The binder, a nanobody (VHH), covers a mostly β-strand surface of an SRPBCC family protein from Actinomycetes, along with neighbouring loops and the edge of a helix. The patch mixes nonpolar, polar and charged side chains.

Target: MVRVRGSLDIARPVEEVFDFVADQRNEVRYNPAMTDSIKITDGPIGVGTRFHATILRRGKPLAVIVEYTGFDRPHLLASRSVMKGAVVTGQVRCEPVAGGGRNAPSGRASSTSSKPGPTPSD

Starting nanobody: QVQLVETGGGLVQAGGSLRLSCVASGGLSGILTIGWFRQAPGKERDFVAGIQIDSGETYYQDSVKGRFTISRDNAKNTVYLQMNSLKPEDTAVYYCKATLLGGRGPGGREDVWGRGTLVTVSS

Structure prediction before any mutation:
């Protein structure tokens, strides 16, 4: 099991932090390895929403299908991402935090993602 | 510099078919993906179909899956969108987009858009 964790405080209300993160298409704006992210399901973002993303790995394009498996706005987003040779599960938790600005609540987005070790079905 | 030109739009009855073409001047070399998007009046530009140029992998908006097919012809530097079983809700301006590396944009990425071609599906 490989785990990756991260956390970020944003000077916006937690609902705005969550909504920005929950729209996977926004990731191209802050992840230089992601060249494209397209929502392929219709309707509002929630459980069952799927995105097709392209990331560069060692200069080569890799397709990723991201599906949301949990959606508890504005607190929890869970996902399952499938790519050639890997399945990655992930969660983003958002919580209100004390901000630096008066009258402007801040949100914290914390992410955890997990990749199972190599599988025999490879 | 890559420029994209869409052709093949027009008026068609519901149930009919059209094939759109997106010709990439300068060729398909250096392009990561080409996609079709559409914009109906008063709506945002929505994804329709895409293809990764190196692998040939295709992907589709769920609402068009099974009706639309994206393909490429490397010899003609062209990506096609075959649209079958057309419905009035498919009426939109259809745009071709290419994503490239080595441009001047963030992370060296660049998106190039065509000018669009109008598809009208009458009932």
């Amino acid at each position: 099991m490989v785990r990756v964790r991260g956390s970020l405080d944003i000077a916006r209300p937690v609902e705005e932090v969550f909504d920005f993160v929950a729209d996977q298409r926004n990731e191209v704006r802050y992840n230089p390895a992601m060249t494209d992210s397209i929502k392929i399901t219709d309707g509002p973002i929630g459980v069952g929403t799927r995105f097709h993303a392209t990331i560069l790995r060692r200069g080569k394009p890799l397709a990723v299908i991201v599906e949301y498996t949990g959606f508890d706005r504005p607190h929890l987003l869970a996902s399952r991402s499938v790519m050639k040779g890997a399945v990655v599960t992930g969660q983003v938790r958002c919580e209100p935090v004390a901000g630096g600005g008066r009258n402007a609540p801040s949100g914290r987005a914390s992410s955890t993602s997990s990749k199972p070790g190599p599988t025999p079905s490879d | 510099q890559v420029q994209l030109v869409e052709t093949g739009g027009g008026l068609v009855q519901a149930g009919g078919s059209l094939r759109l073409s997106c010709v990439a001047s300068g060729g398909l070399s250096g392009i990561l993906t080409i996609g079709w998007f559409r914009q109906a009046p008063g709506k945002e530009r929505d994804f329709v179909a895409g293809i990764q140029i190196d692998s040939g992998e295709t992907y589709y908006q769920d609402s068009v899956k099974g009706r639309f097919t994206i393909s490429r012809d490397n010899a003609k530097n062209t990506v096609y969108l075959q649209m079958n079983s057309l419905k009035p809700e498919d009426t939109a301006v259809y745009y071709c987009k290419a994503t490239l590396l080595g441009g001047r944009g963030p992370g060296g990425r660049e998106d190039v858009w065509g000018r669009g071609t109008l598809v009208t599906v009458s009932s």

All structures and binding outcomes here are computational predictions, and none has been measured in an experiment. Numbering runs sequentially along each chain, with no antibody scheme. Each variant is built on the best design so far, the incumbent, and compared with it.

## Variant 1: CDR3

L101->R/R109->D is strongly disfavored by the calculation. In the incumbent, L101 rests against target L56 and R109 against target T35, whereas the variant has no reliable placement. The swaps put charge on a nonpolar contact and an acid near target D36, and either could be responsible.

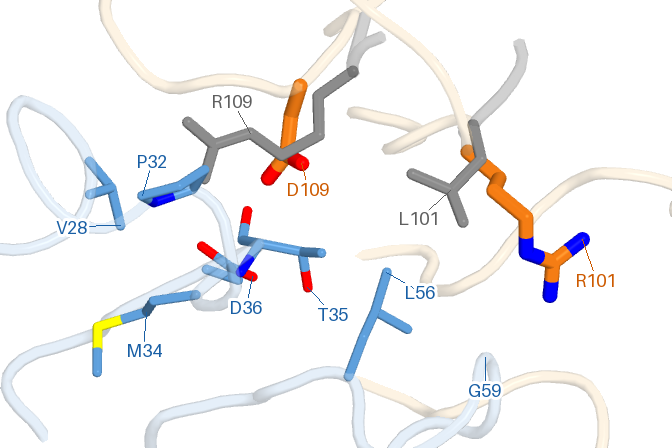
L101->R/R109->D laid onto the earlier pose near target T35, D36 and L56, with old side chains gray, new ones orange and target residues blue. In every panel, a dashed line is a polar contact in that particular model; only those that persist from model to model count as bonds in the text.

## Variant 2: CDR2 and CDR3

With E57->T/L101->F, predicted affinity falls sharply. E57 hydrogen-bonds to target H52 beforehand, and the model cannot dock the variant with confidence. Threonine may be too short for that bond, or phenylalanine too bulky beside target L56.

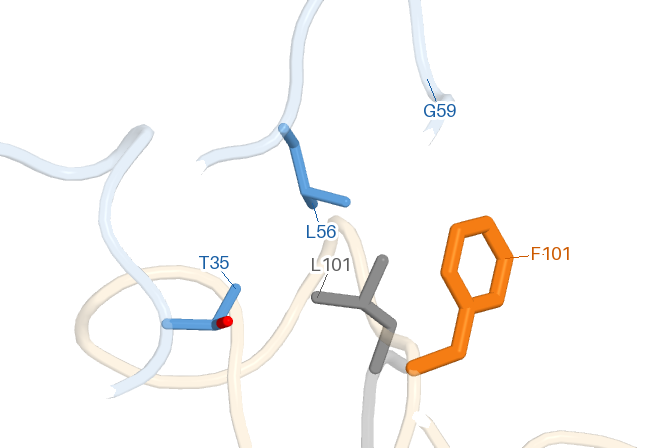
L101->F near target T35, L56 and G59.

## Variant 3: CDR3 glycines

G102->R/G105->R ranks higher and becomes the incumbent. Neither position holds a lasting target contact before or after, but the binder's P106 now lies against target P32. Replacing flexible glycines may restrict the loop to a useful shape, an indirect effect that the contacts cannot confirm.

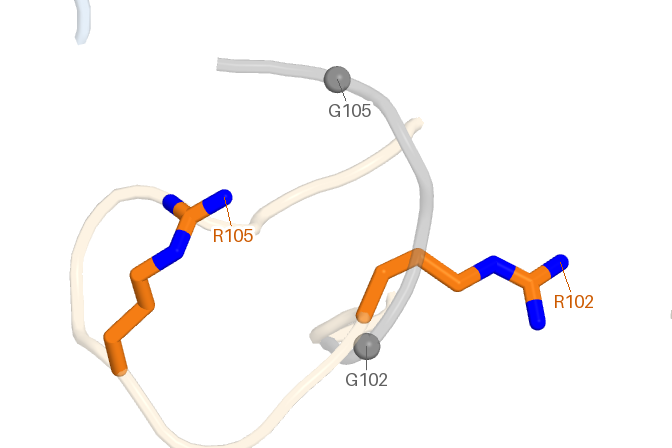
G102->R/G105->R, with the old binder laid onto the new pose and no target residue close enough to draw.

## Variant 4: CDR1 and CDR2

L32->T/Q52->R makes the modelled interaction much weaker. L32 sits on target T35, a contact the smaller threonine gives up. Q52 hydrogen-bonds to target T54, while R52 leans on T54 and bonds to T35 instead.

The binder's R109 also leaves T35. New contacts from Y59 to target I38, Q61 to target T41 and L101 to target T35 do not compensate, suggesting that the original arrangement around T35 matters.

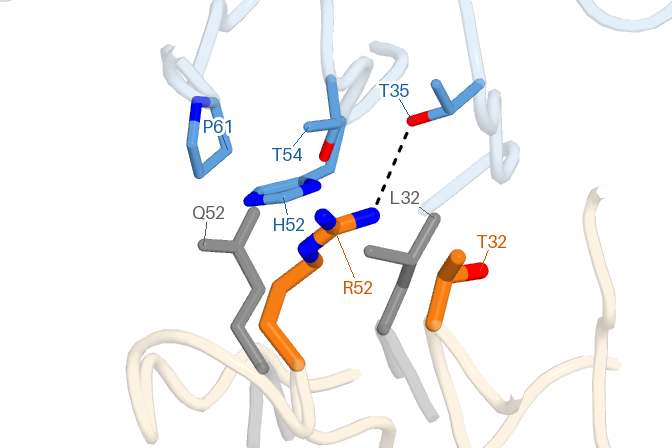
L32->T/Q52->R among target T35, H52, T54 and P61.

## Variant 5: CDR2 and CDR3

E57->Y/P106->E ranks lower. Y57 trades the hydrogen bond to target H52 for packing against H52 and A63. E106 keeps proline's contact with target P32 and adds A33, while the binder's Q52 reaches target P61. The broader contact does not explain the drop, though a carboxylate may be poorly suited to that nonpolar proline and alanine.

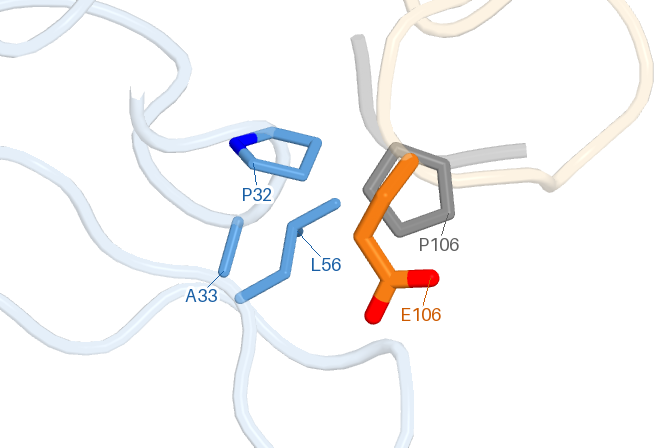
P106->E beside target P32, A33 and L56.

## Variant 6: CDR2 and CDR3

Predicted affinity rises with D54->S/T99->V, and both swaps carry forward. D54 has no consistent target contact, and S54 only grazes target P61. V99, a nonpolar counterpart of threonine, brushes target D36 as well as T35.

The clearer changes are nearby: the binder's Q52 settles against target P61, and R109 gains a salt bridge to target D36. These may account for the gain, but neither swap can be credited alone.

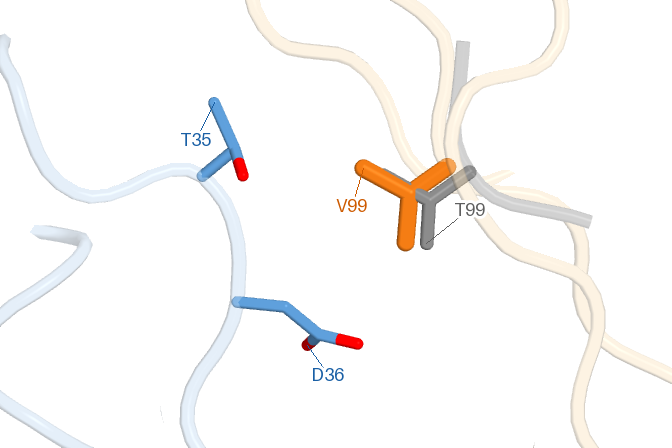
T99->V beside target T35 and D36.

## Variant 7: CDR3

K97->I/V99->T is predicted to be very harmful. No dependable pose emerges. Isoleucine cannot replace the salt bridge from K97 to target D36, whereas T99 merely restores a residue that earlier designs accommodate. The lost charge is therefore the likelier cause.

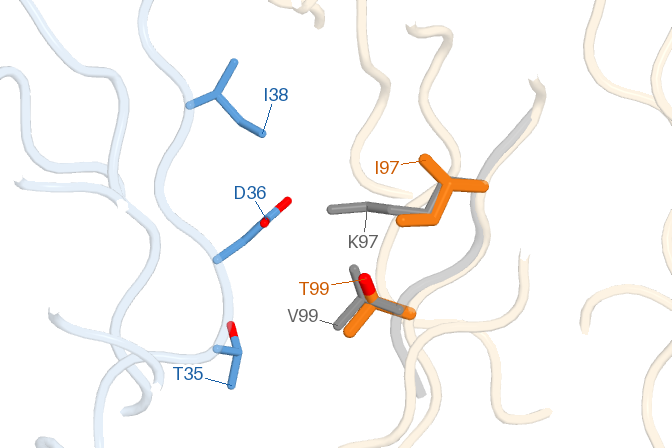
K97->I/V99->T laid onto the earlier pose near target T35, D36 and I38.

## Variant 8: CDR3

For P106->N/R109->L, the modelled interaction gets far weaker, and the placement becomes uncertain. P106 has no stable contact in this incumbent. R109, however, lies against target V28 and T35, hydrogen-bonds to the T35 backbone and pairs with D36. Leucine cannot supply those polar interactions, although losing proline's rigidity could also contribute.

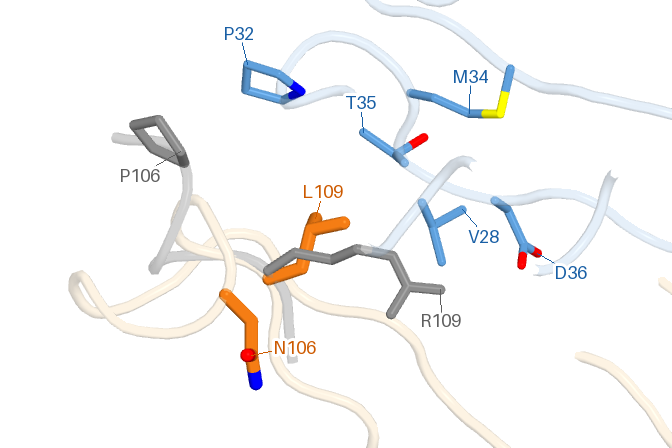
P106->N/R109->L laid onto the earlier pose near target V28, P32, T35 and D36.

## Variant 9: CDR2 and CDR3

Q52->I/V99->L leaves predicted affinity essentially unchanged, so the incumbent stays. I52 meets target P61 as glutamine does, and L99 presses more fully on target T35 and D36 than valine. Meanwhile, the binder's F37 loses target I38 and E57 loses its bond to target H52. Gains and losses may cancel.

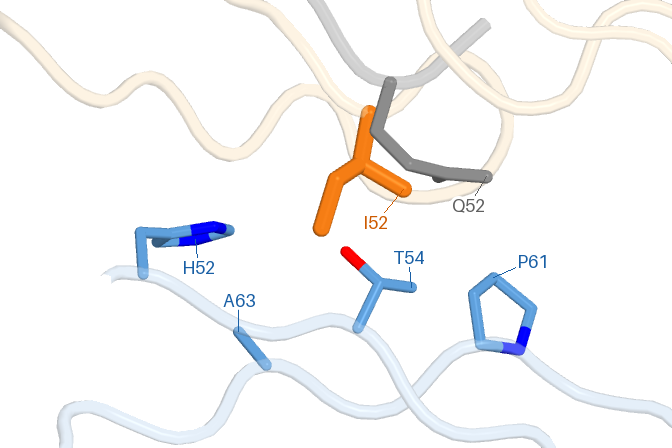
Q52->I among target H52, T54, P61 and A63.

## Variant 10: CDR3

The calculation strongly disfavors K97->N/P106->M. The shorter, neutral N97 loses the salt bridge to target D36 and finds no other steady partner. M106 gains contact with target P32 and A33, evidently without making up the difference. Together with variant 7, this points to a need for positive charge at binder position 97.

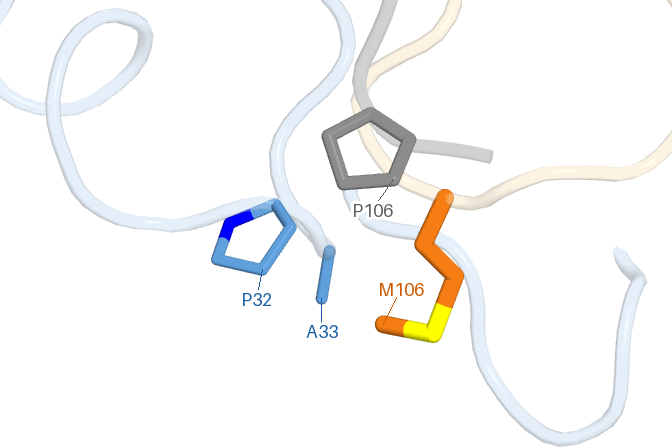
P106->M near target P32 and A33, with the old binder laid onto the new pose.

## Variant 11: CDR1 and CDR2

I34->V/Q52->I is favored by the calculation and takes over as incumbent. Binder position 34 makes no persistent target contact with either residue. I52 keeps target P61 and also packs against T54, a sensible match for a branched hydrocarbon. The bond from E57 to target H52 disappears, so it seems dispensable.

Q52->I also appears in variant 9 with no net benefit, so the accompanying swap matters. V34 may act through the nanobody's internal packing.

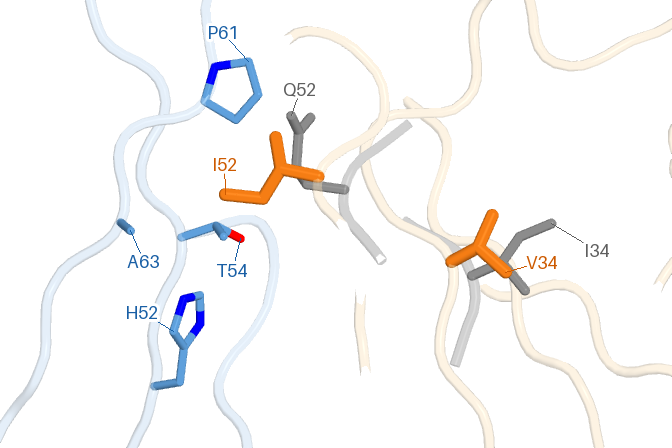
I34->V/Q52->I with target H52, T54, P61 and A63.

## Variant 12: CDR2 and CDR3

Y59->G/V99->T ranks far lower, with no trustworthy pose. Glycine removes the aromatic ring that lies against target H52, while threonine alters only a glancing contact with target T35 and D36. The missing ring is the more plausible explanation.

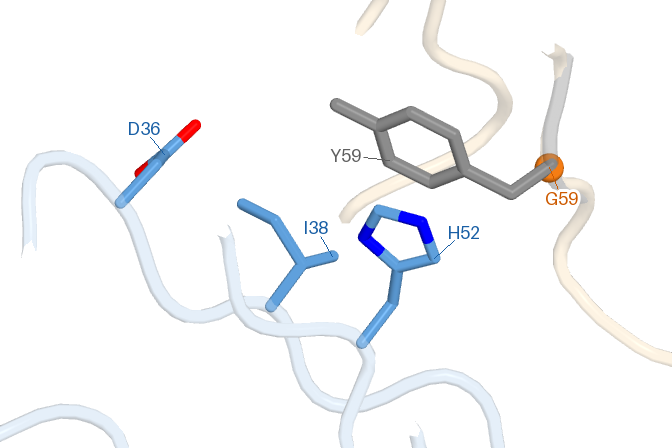
Y59->G laid onto the earlier pose near target D36, I38 and H52.

## Variant 13: CDR1 and CDR2

Predicted affinity drops steeply with T33->L/S54->T. In the incumbent, T33 just reaches target D36 and T54, and S54 skims target P61. The variant cannot be placed confidently. Such light contacts explain little, but larger side chains may crowd the interface or distort the loops.

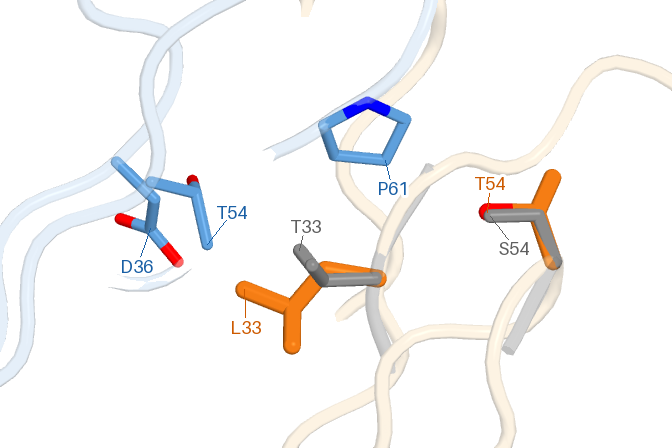
T33->L/S54->T laid onto the earlier pose near target D36, T54 and P61.

## Variant 14: CDR1 and CDR2

L32->N/Y59->S is heavily disfavored by the calculation, which finds no convincing docking. Smaller or more polar residues replace both the leucine on target T35 and the tyrosine on target H52. Either loss of packing could be enough.

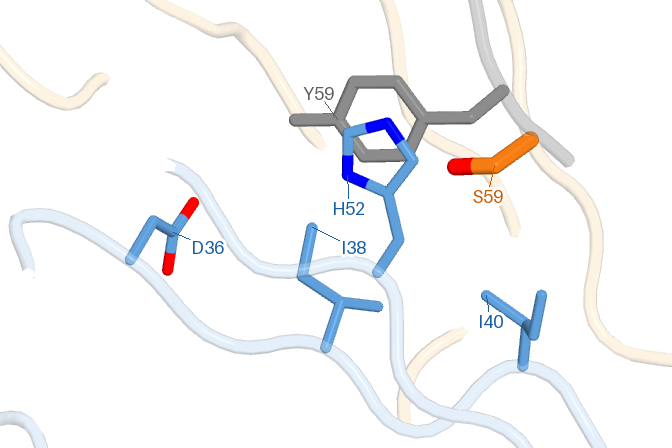
Y59->S near target D36, I38, I40 and H52.

## Variant 15: CDR2 and CDR3

Y59->T/V99->H is predicted to be severely harmful, and the pose is unresolved. Threonine cannot cover target H52 as tyrosine does, and histidine adds a polar ring beside target T35 and D36. Every small replacement for Y59 fares badly, which suggests that its ring matters, though each comes with another swap.

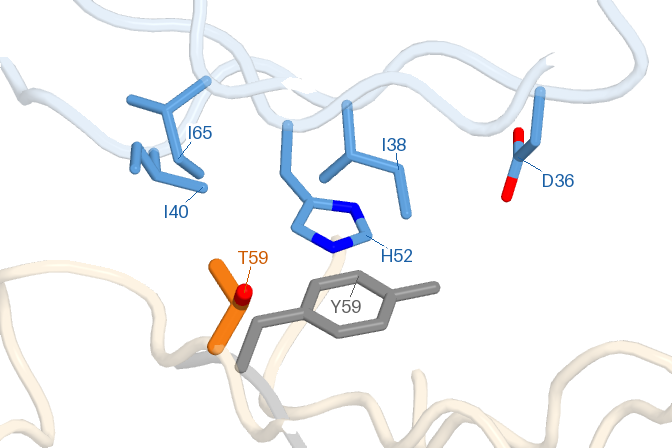
Y59->T near target I38, I40, H52 and I65.

## What the predictions favor

The best design is variant 11, which carries I34->V/Q52->I/D54->S/T99->V/G102->R/G105->R. It ranks far above the start, and its modelled interface is moderately confident.

Final nanobody: QVQLVETGGGLVQAGGSLRLSCVASGGLSGILTVGWFRQAPGKERDFVAGIIISSGETYYQDSVKGRFTISRDNAKNTVYLQMNSLKPEDTAVYYCKAVLLRGRRPGGREDVWGRGTLVTVSS

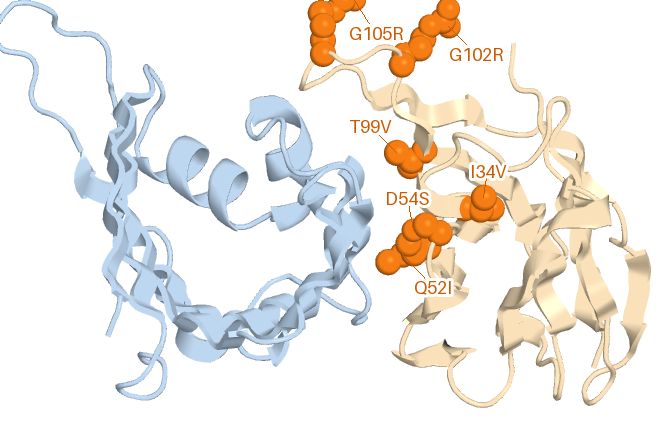
The final complex, with the target pale blue, the binder pale orange and side chains that differ from the start as orange spheres.

The predictions favor long, positive side chains at binder positions 97 and 109, both paired with target D36, with R109 also bonding to the backbone of target T35. Around them, they favor nonpolar or aromatic cover: L32 on target T35, Y59 on target H52, I52 on target T54 and P61, and P106 on target P32.

The framework supplies the rest, though no swap tests it. Binder F37 and F47 cover target I38, and F47 and Q61 meet target I40. Q61 hydrogen-bonds to target D42. D62 bonds backbone to backbone with target I40, rests on T41 and forms a salt bridge with R50.

The calculations argue against removing positive charge near target D36, shrinking binder Y59, making L32 polar, or enlarging T33 and S54 together. Since all swaps come in pairs, the lessons for single positions remain inferences.